Nanobody substitutions against a bacterial DUF1499 domain-containing protein

The site on this bacterial DUF1499 domain-containing protein posed a problem of mixed chemistry. A helix and a neighbouring strand presented small hydrophobic patches among histidine, amide and charged side chains, so a binder had to cover the nonpolar surface while accommodating the polar groups around it. All structures and outcomes here were computed, and the effects on binding, however believable, remain unmeasured predictions.

Target sequence: MVSEAPGKLTPCPDTPNCVSSLAGDKNHFIEPISYEGEKAVAQHELLGVLNSFNRVRIVEIEEDYIHAEFVSFIFRFVDDVEFYFDNAKKLIQVRSASRTGYSDLGVNRRRIEEIRKQFDQKEQPS

Starting nanobody: QVQLQESGGGLVQAGGSLRLSCAASGSTLSLDINGWYRQAPGKEREFVAAIVPGGSTYYADSVKGRFTISRDNAKNTVYLQMNSLKPEDTAVYYCAVIDQSVGGAAYWGQGTQVTVSS

Predicted structure:
């Protein structure tokens, strides 16, 4: 079943363990990831970036959407990382959030920035 | 390096079936994310199906229940079984591989034509 907000990431909770490119407040906001060319190629490249991380499980792949779980080895924390492809704008909207705890010590923001860095390298090879 | 060869395309009547194959060399598909994509005339390439390491499978909504992706590790080959074909399935079908040994490098096959007549 398509969720009540298909292709739309759920809002961050008030806790400081979530970042989203759809957030309206600066504490939760993070830039979306830009891409050029075909959505399917960008999706394929993003899957490659995700697959290169340790302790990542791909939970769902849809035409415009990817969901991955990142699992801490020592503490068994699970972070949900979600991507929605807005092909009209050539943007990947992102959300990275911890399932538990109050503070993530900046982990969700750092993860998205590392993903962006690796993805941008695939989009603009040197 | 990684080379992908699709086969199994062709002309089929609506309601029929086809099985696409993608044979790989230079990569071990059981360690990769393997996928099928398609491109209809005048449209962008779109996702069809994927199989990840460990064997979980994922499908576009438009093909769920009709298409099945599978992998034969001994033959280093990925398959797409396409049943109950519709004219809307007419497209060039591409095999795609993400090779874990090369930092997630992405590879594409040359494509195989599938044409579904009514």
């Amino acid at each position: 079943m398509v969720s009540e907000a298909p292709g739309k990431l759920t809002p961050c909770p008030d806790t400081p363990n979530c970042v989203s490119s759809l957030a309206g407040d600066k504490n939760h906001f993070i830039e979306p990831i830009s891409y050029e060319g075909e959505k399917a190629v960008a999706q394929h490249e993003l899957l490659g970036v995700l697959n290169s991380f340790n302790r990542v499980r791909i939970v769902e792949i849809e035409e415009d959407y990817i969901h991955a779980e990142f699992v801490s080895f020592i503490f068994r924390f699970v972070d949900d990382v979600e991507f929605y492809f807005d092909n009209a704008k050539k943007l990947i909207q992102v959300r990275s959030a911890s399932r538990t705890g109050y503070s993530d010590l900046g982990v969700n923001r750092r993860r998205i920035e590392e993903i962006r860095k690796q993805f941008d390298q695939k989009e603009q090879p040197s | 390096q990684v080379q992908l060869q699709e086969s199994g395309g062709g002309l089929v009547q609506a309601g029929g079936s086809l099985r696409l194959s993608c044979a790989a060399s230079g990569s071990t598909l059981s360690l990769d994310i393997n996928g099928w994509y398609r491109q209809a005339p005048g449209k962008e390439r779109e996702f069809v199906a994927a199989i990840v390491p460990g064997g979980s499978t994922y499908y576009a909504d438009s093909v769920k229940g009709r298409f099945t992706i599978s992998r034969d590790n001994a033959k280093n080959t990925v398959y797409l079984q396409m049943n109950s074909l519709k004219p809307e399935d007419t497209a060039v079908y591409y095999c795609a591989v993400i090779d874990q040994s090369v930092g997630g490098a992405a590879y594409w096959g040359q494509g195989t034509q599938v044409t579904v007549s009514s």

Numbering is sequential along each chain and follows no antibody scheme. In the starting model, the nanobody's Y37, A96, I98, A106 and W108 gathered around target H44 on the helix, while its F47 and Y58 covered the target stretch from V59 to E63. Each round made substitutions in the nanobody and was compared with the reference, the best design up to that point.

Round 1 tried V52Q/Y58I, written V52->Q/Y58->I below, and predicted affinity fell. In CDR2, V52 had only grazed the target strand, whereas Q52 lay against target I58 and hydrogen-bonded to its backbone. Y58 had made a bond to that backbone while covering target V59, E60 and I61. The isoleucine kept some packing but lost the bond and the V59 contact. Losing the ring may have outweighed the glutamine's gain, though the two effects were not separated.

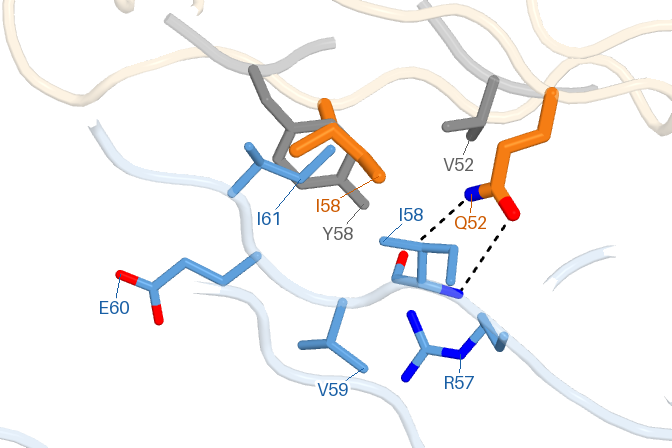
V52->Q/Y58->I beside target R57 to I61, with old side chains in gray, new ones in orange and target residues in blue, as in all the close-ups. These views use one predicted model apiece and draw its polar contacts as dashes; some don't hold up in repeat predictions, and the text doesn't count them.

In round 2, Y58->K/G104->H was predicted to impair binding severely. No reliable complex emerged, so the new contacts could not be read. Lysine removed the ring from the target strand, and histidine added bulk in CDR3 where the glycine backbone had bonded to target K122. Either could have been responsible.

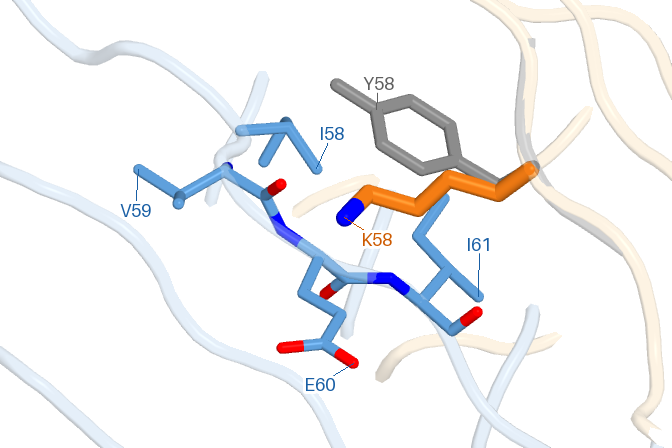
Y58->K laid onto the reference pose, with target I58, V59, E60 and I61.

The round 3 pair, G104->F/A106->G, underperformed in silico. F104 kept the backbone bond to target K122 and, along with the nanobody's Q100, came to rest on target S52. G106 had no lasting contact, whereas the alanine had sat against target H44. That methyl group may have been worth more than the added packing, but the phenylalanine could also have carried a cost.

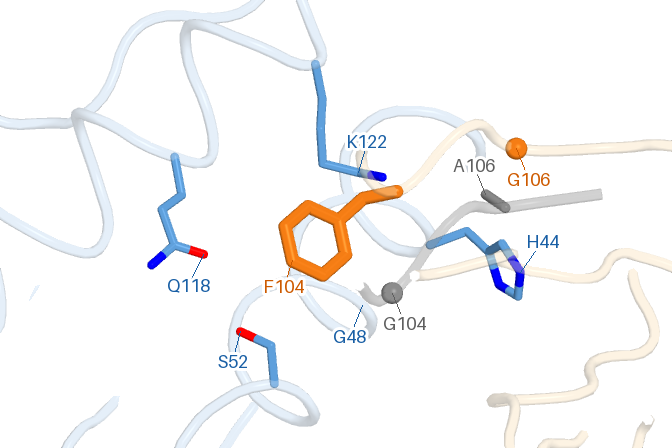
G104->F/A106->G with target H44, G48, S52, Q118 and K122.

Round 4 introduced V52->L/Y59->L, and predicted affinity dropped sharply. The model could not place this variant with confidence. Both original CDR2 residues had been marginal at the interface, V52 near target I58 and I61 and Y59 near I61, so their contacts did not explain a loss this large.

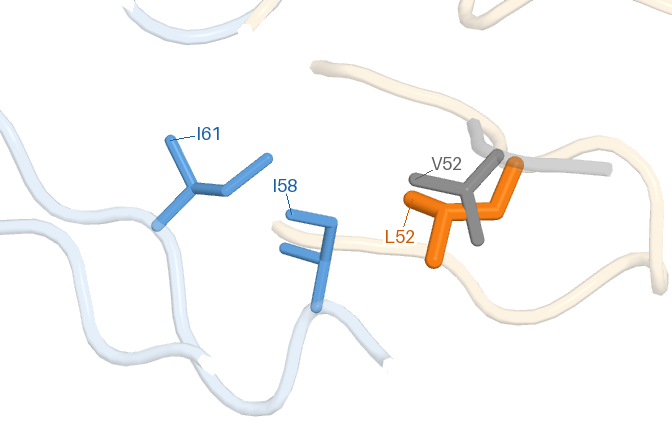
V52->L laid onto the reference pose, with target I58 and I61.

With I33->N in round 5, the design underperformed badly in silico. The CDR1 isoleucine had rested against target N51, and the asparagine variant had no dependable binding pose. Although two amides can hydrogen-bond, this position seemed to need a nonpolar side chain, perhaps because an amide is costly to remove from water.

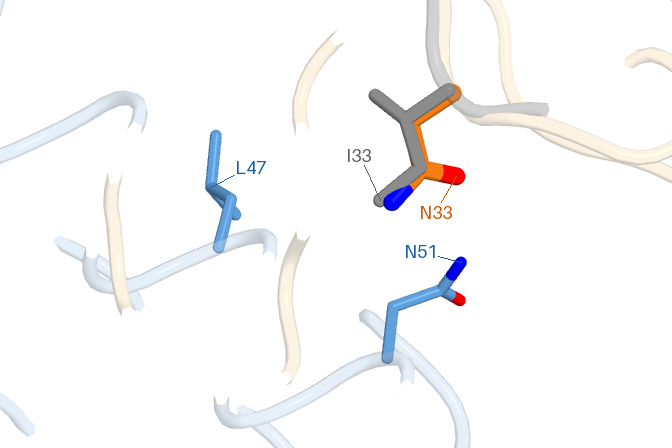
I33->N laid onto the reference pose, with target L47 and N51.

Round 6 tested V97->T, which was predicted to improve binding. Both residues at this CDR3 position hydrogen-bonded to target H44 through their backbone, so the contacts offered no explanation. Threonine keeps valine's branched shape while exchanging a methyl for a hydroxyl, which may have suited the base of the loop. This design became the reference.

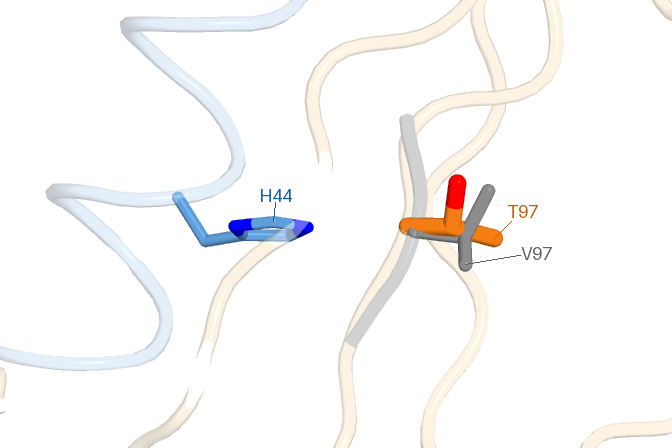
V97->T beside target H44.

Predicted affinity fell in round 7 with Y58->L. Leucine still lay against target I58, V59 and I61, but it gave up the tyrosine's contact with E60 and its bond to the I58 backbone. Farther away, the nanobody's E44 lost its salt bridge to target K90. As a lone substitution, this suggested that hydrophobicity was not enough here, and that the strand preferred a broad ring with a hydrogen-bonding tip.

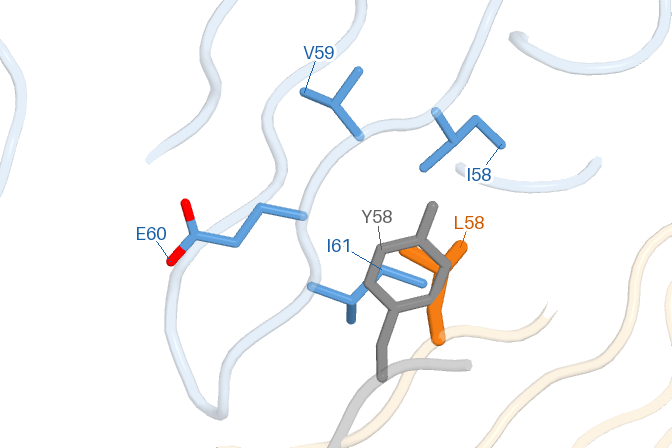
Y58->L with target I58, V59, E60 and I61.

Q100->D, in round 8, was predicted to impair binding greatly. The CDR3 glutamine had only brushed target N51, yet the aspartate variant yielded no trustworthy complex. So small a contact could not account for the result. A second negative charge next to the nanobody's D99 may have disturbed the loop or been unwelcome near an acidic target.

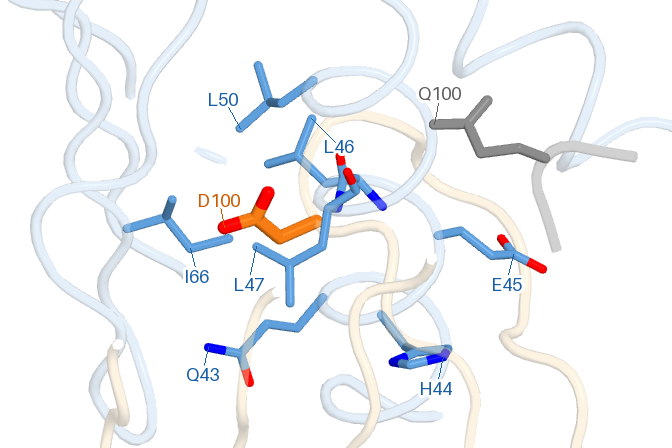
Q100->D laid onto the reference pose, with target Q43 to L47, L50 and I66.

Round 9 made I98->D, and predicted affinity fell steeply. The isoleucine had lain on the target helix at H44 and G48. The variant docked differently, with D98 forming a salt bridge to target R55, touching S72, F73 and F75, and bonding to the backbone of F73 and I74. The likely reading was that a carboxylate could not replace hydrocarbon against the helix, and that the contacts of the other pose were poor compensation.

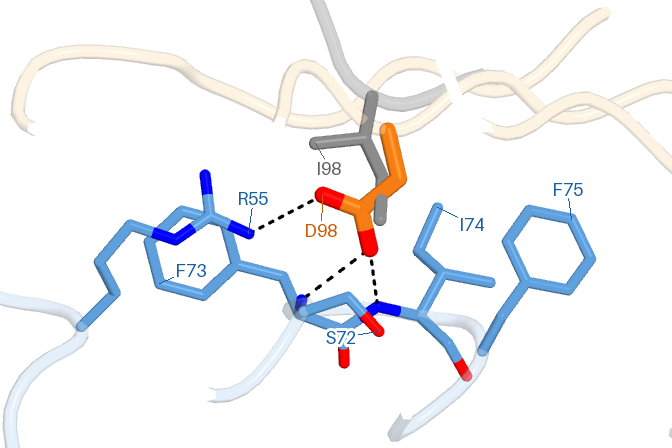
I98->D with the old binder laid onto the new pose, showing target R55, S72, F73, I74 and F75.

In round 10, P53->G/G103->P outperformed the reference in silico. Position 53 in CDR2 stayed at the fringe of target N51, and P103 in CDR3 made no consistent contact where the glycine had skimmed target K122. The nanobody's W108 gained packing on target A40, while its E44 lost bonds to target K39 and K90 and its F47 left target E62. These changes did not explain the gain. Proline restricts a backbone and glycine frees it, so loop shape may have mattered, but neither could be credited alone. Both were carried forward.

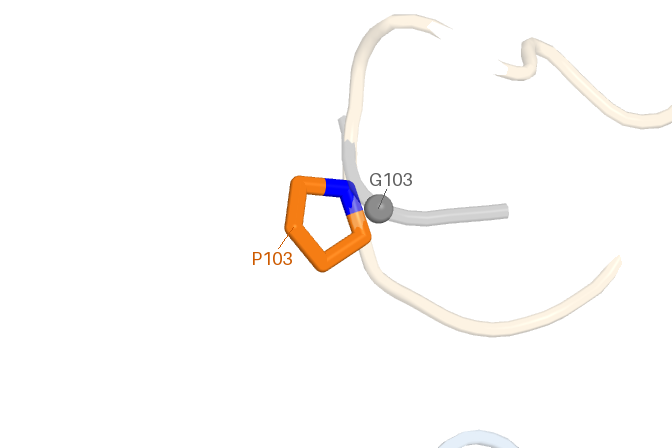
G103->P with the old binder laid onto the new pose, and no target residue near enough to be drawn.

Round 11 brought I33->V, and predicted affinity rose. In the reference, I33 had packed against target H44, L47 and N51 on the helix. The pose shifted, and V33 met target I58 on the strand. The nanobody's Y37 moved its hydrogen bond from target H44 to Q43, and its E44 regained the salt bridge to target K90. Removing one carbon apparently let the nanobody settle differently while keeping the nonpolar character that asparagine had lacked. V33 joined the reference.

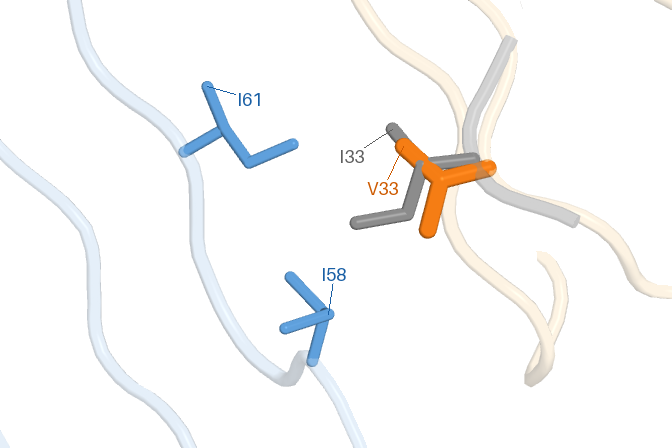
I33->V with the old binder laid onto the new pose, showing target I58 and I61.

The round 12 variant, T97->Q/P103->T, underperformed by a wide margin in silico. Position 97 barely reached target H44 with either residue. P103 had by now come to lie on target S52, whereas T103 only grazed target Q121 and K122. The pose moved, returning the nanobody's V33 to target N51 and its Y37 to target H44. Either substitution might have undone the previous seating by altering CDR3.

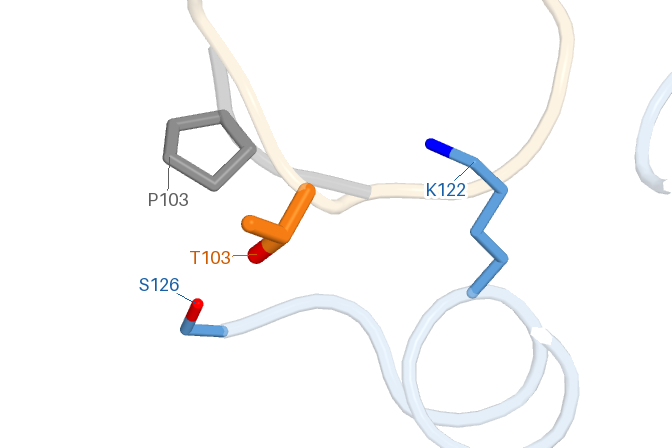
P103->T with the old binder laid onto the new pose, showing target K122 and S126.

For T97->E/G104->L in round 13, the prediction was strongly impaired binding. E97 remained at the margin of target H44. L104 lost the glycine's backbone bond to target K122 and made only glancing contacts with target G48, Q118 and K122. The nanobody's V33 again left target I58, and its E44 lost target K90. All three variants that replaced G104 had now underperformed, but each carried a second substitution, so the case for glycine was only suggestive.

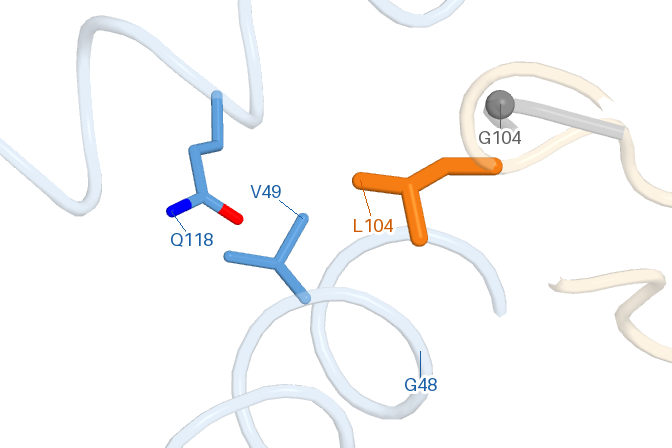
G104->L with the old binder laid onto the new pose, showing target G48, V49 and Q118.

Round 14 tested A106->L, and predicted affinity fell a long way. Leucine kept the alanine's contact with target H44 and extended to target E45 and K122, while the nanobody's R45 traded a backbone bond to target E38 for a salt bridge. The extra contact did not help, possibly because it crowded the helix and pressed hydrocarbon against charged groups. Together with the glycine variant, this pointed to a space that fitted about one methyl group.

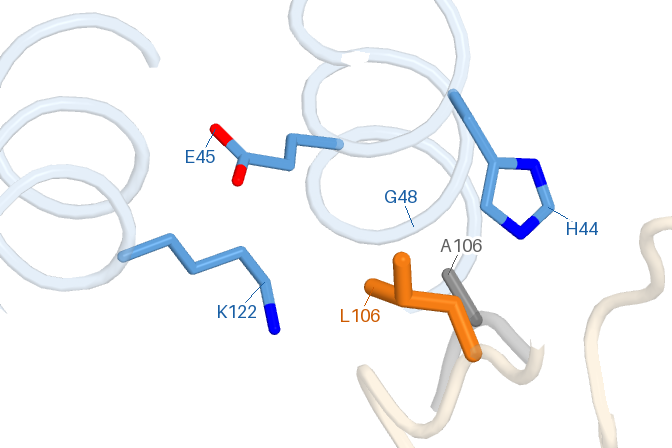
A106->L with target H44, E45, G48 and K122.

In round 15, T97->N was predicted to impair binding. Both residues had minimal contact with target H44, leaving the result unexplained at the interface. Asparagine is polar like threonine but lacks its branch next to the backbone, so threonine's advantage probably involved shape as well as polarity.

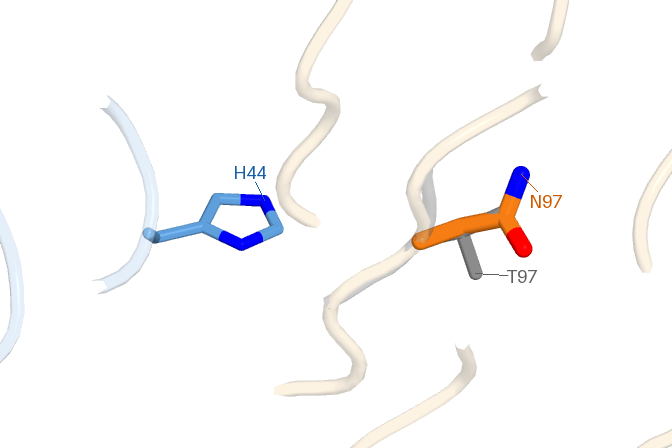
T97->N beside target H44.

The best design was the one from round 11, carrying I33->V/P53->G/V97->T/G103->P. It far outperformed the starting nanobody in silico, and its interface was modelled with confidence.

Final nanobody: QVQLQESGGGLVQAGGSLRLSCAASGSTLSLDVNGWYRQAPGKEREFVAAIVGGGSTYYADSVKGRFTISRDNAKNTVYLQMNSLKPEDTAVYYCATIDQSVPGAAYWGQGTQVTVSS

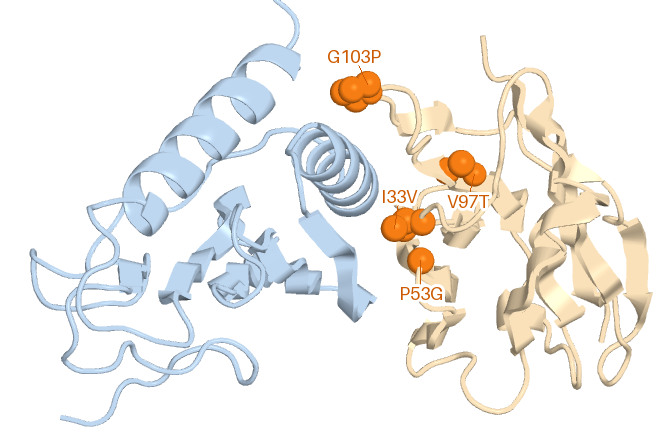
The whole final complex, with the target in pale blue, the nanobody in pale orange and the side chains that differ from the start as orange spheres.

Overall, the predictions favored a binder that covered both helix and strand with closely fitted side chains. On the helix, target H44 was surrounded by the nanobody's A96, I98, A106 and W108, with a hydrophobic residue preferred at 98 and a small one at 106. Backbone bonds from nanobody D99, G104 and Y107 reached target N51, K122 and H44, respectively. On the strand, the models preferred tyrosine at nanobody position 58, for packing and a backbone bond, and a compact nonpolar valine at 33. The framework residues Y37, E44, R45 and F47 added contacts but were never varied. Threonine at 97 and the G53/P103 pair were favored for reasons the contacts did not reveal. The predictions argued against aspartate at nanobody positions 98 and 100, asparagine at 33 and 97, an aliphatic replacement for Y58, and added bulk at 106 or, less certainly, at 104.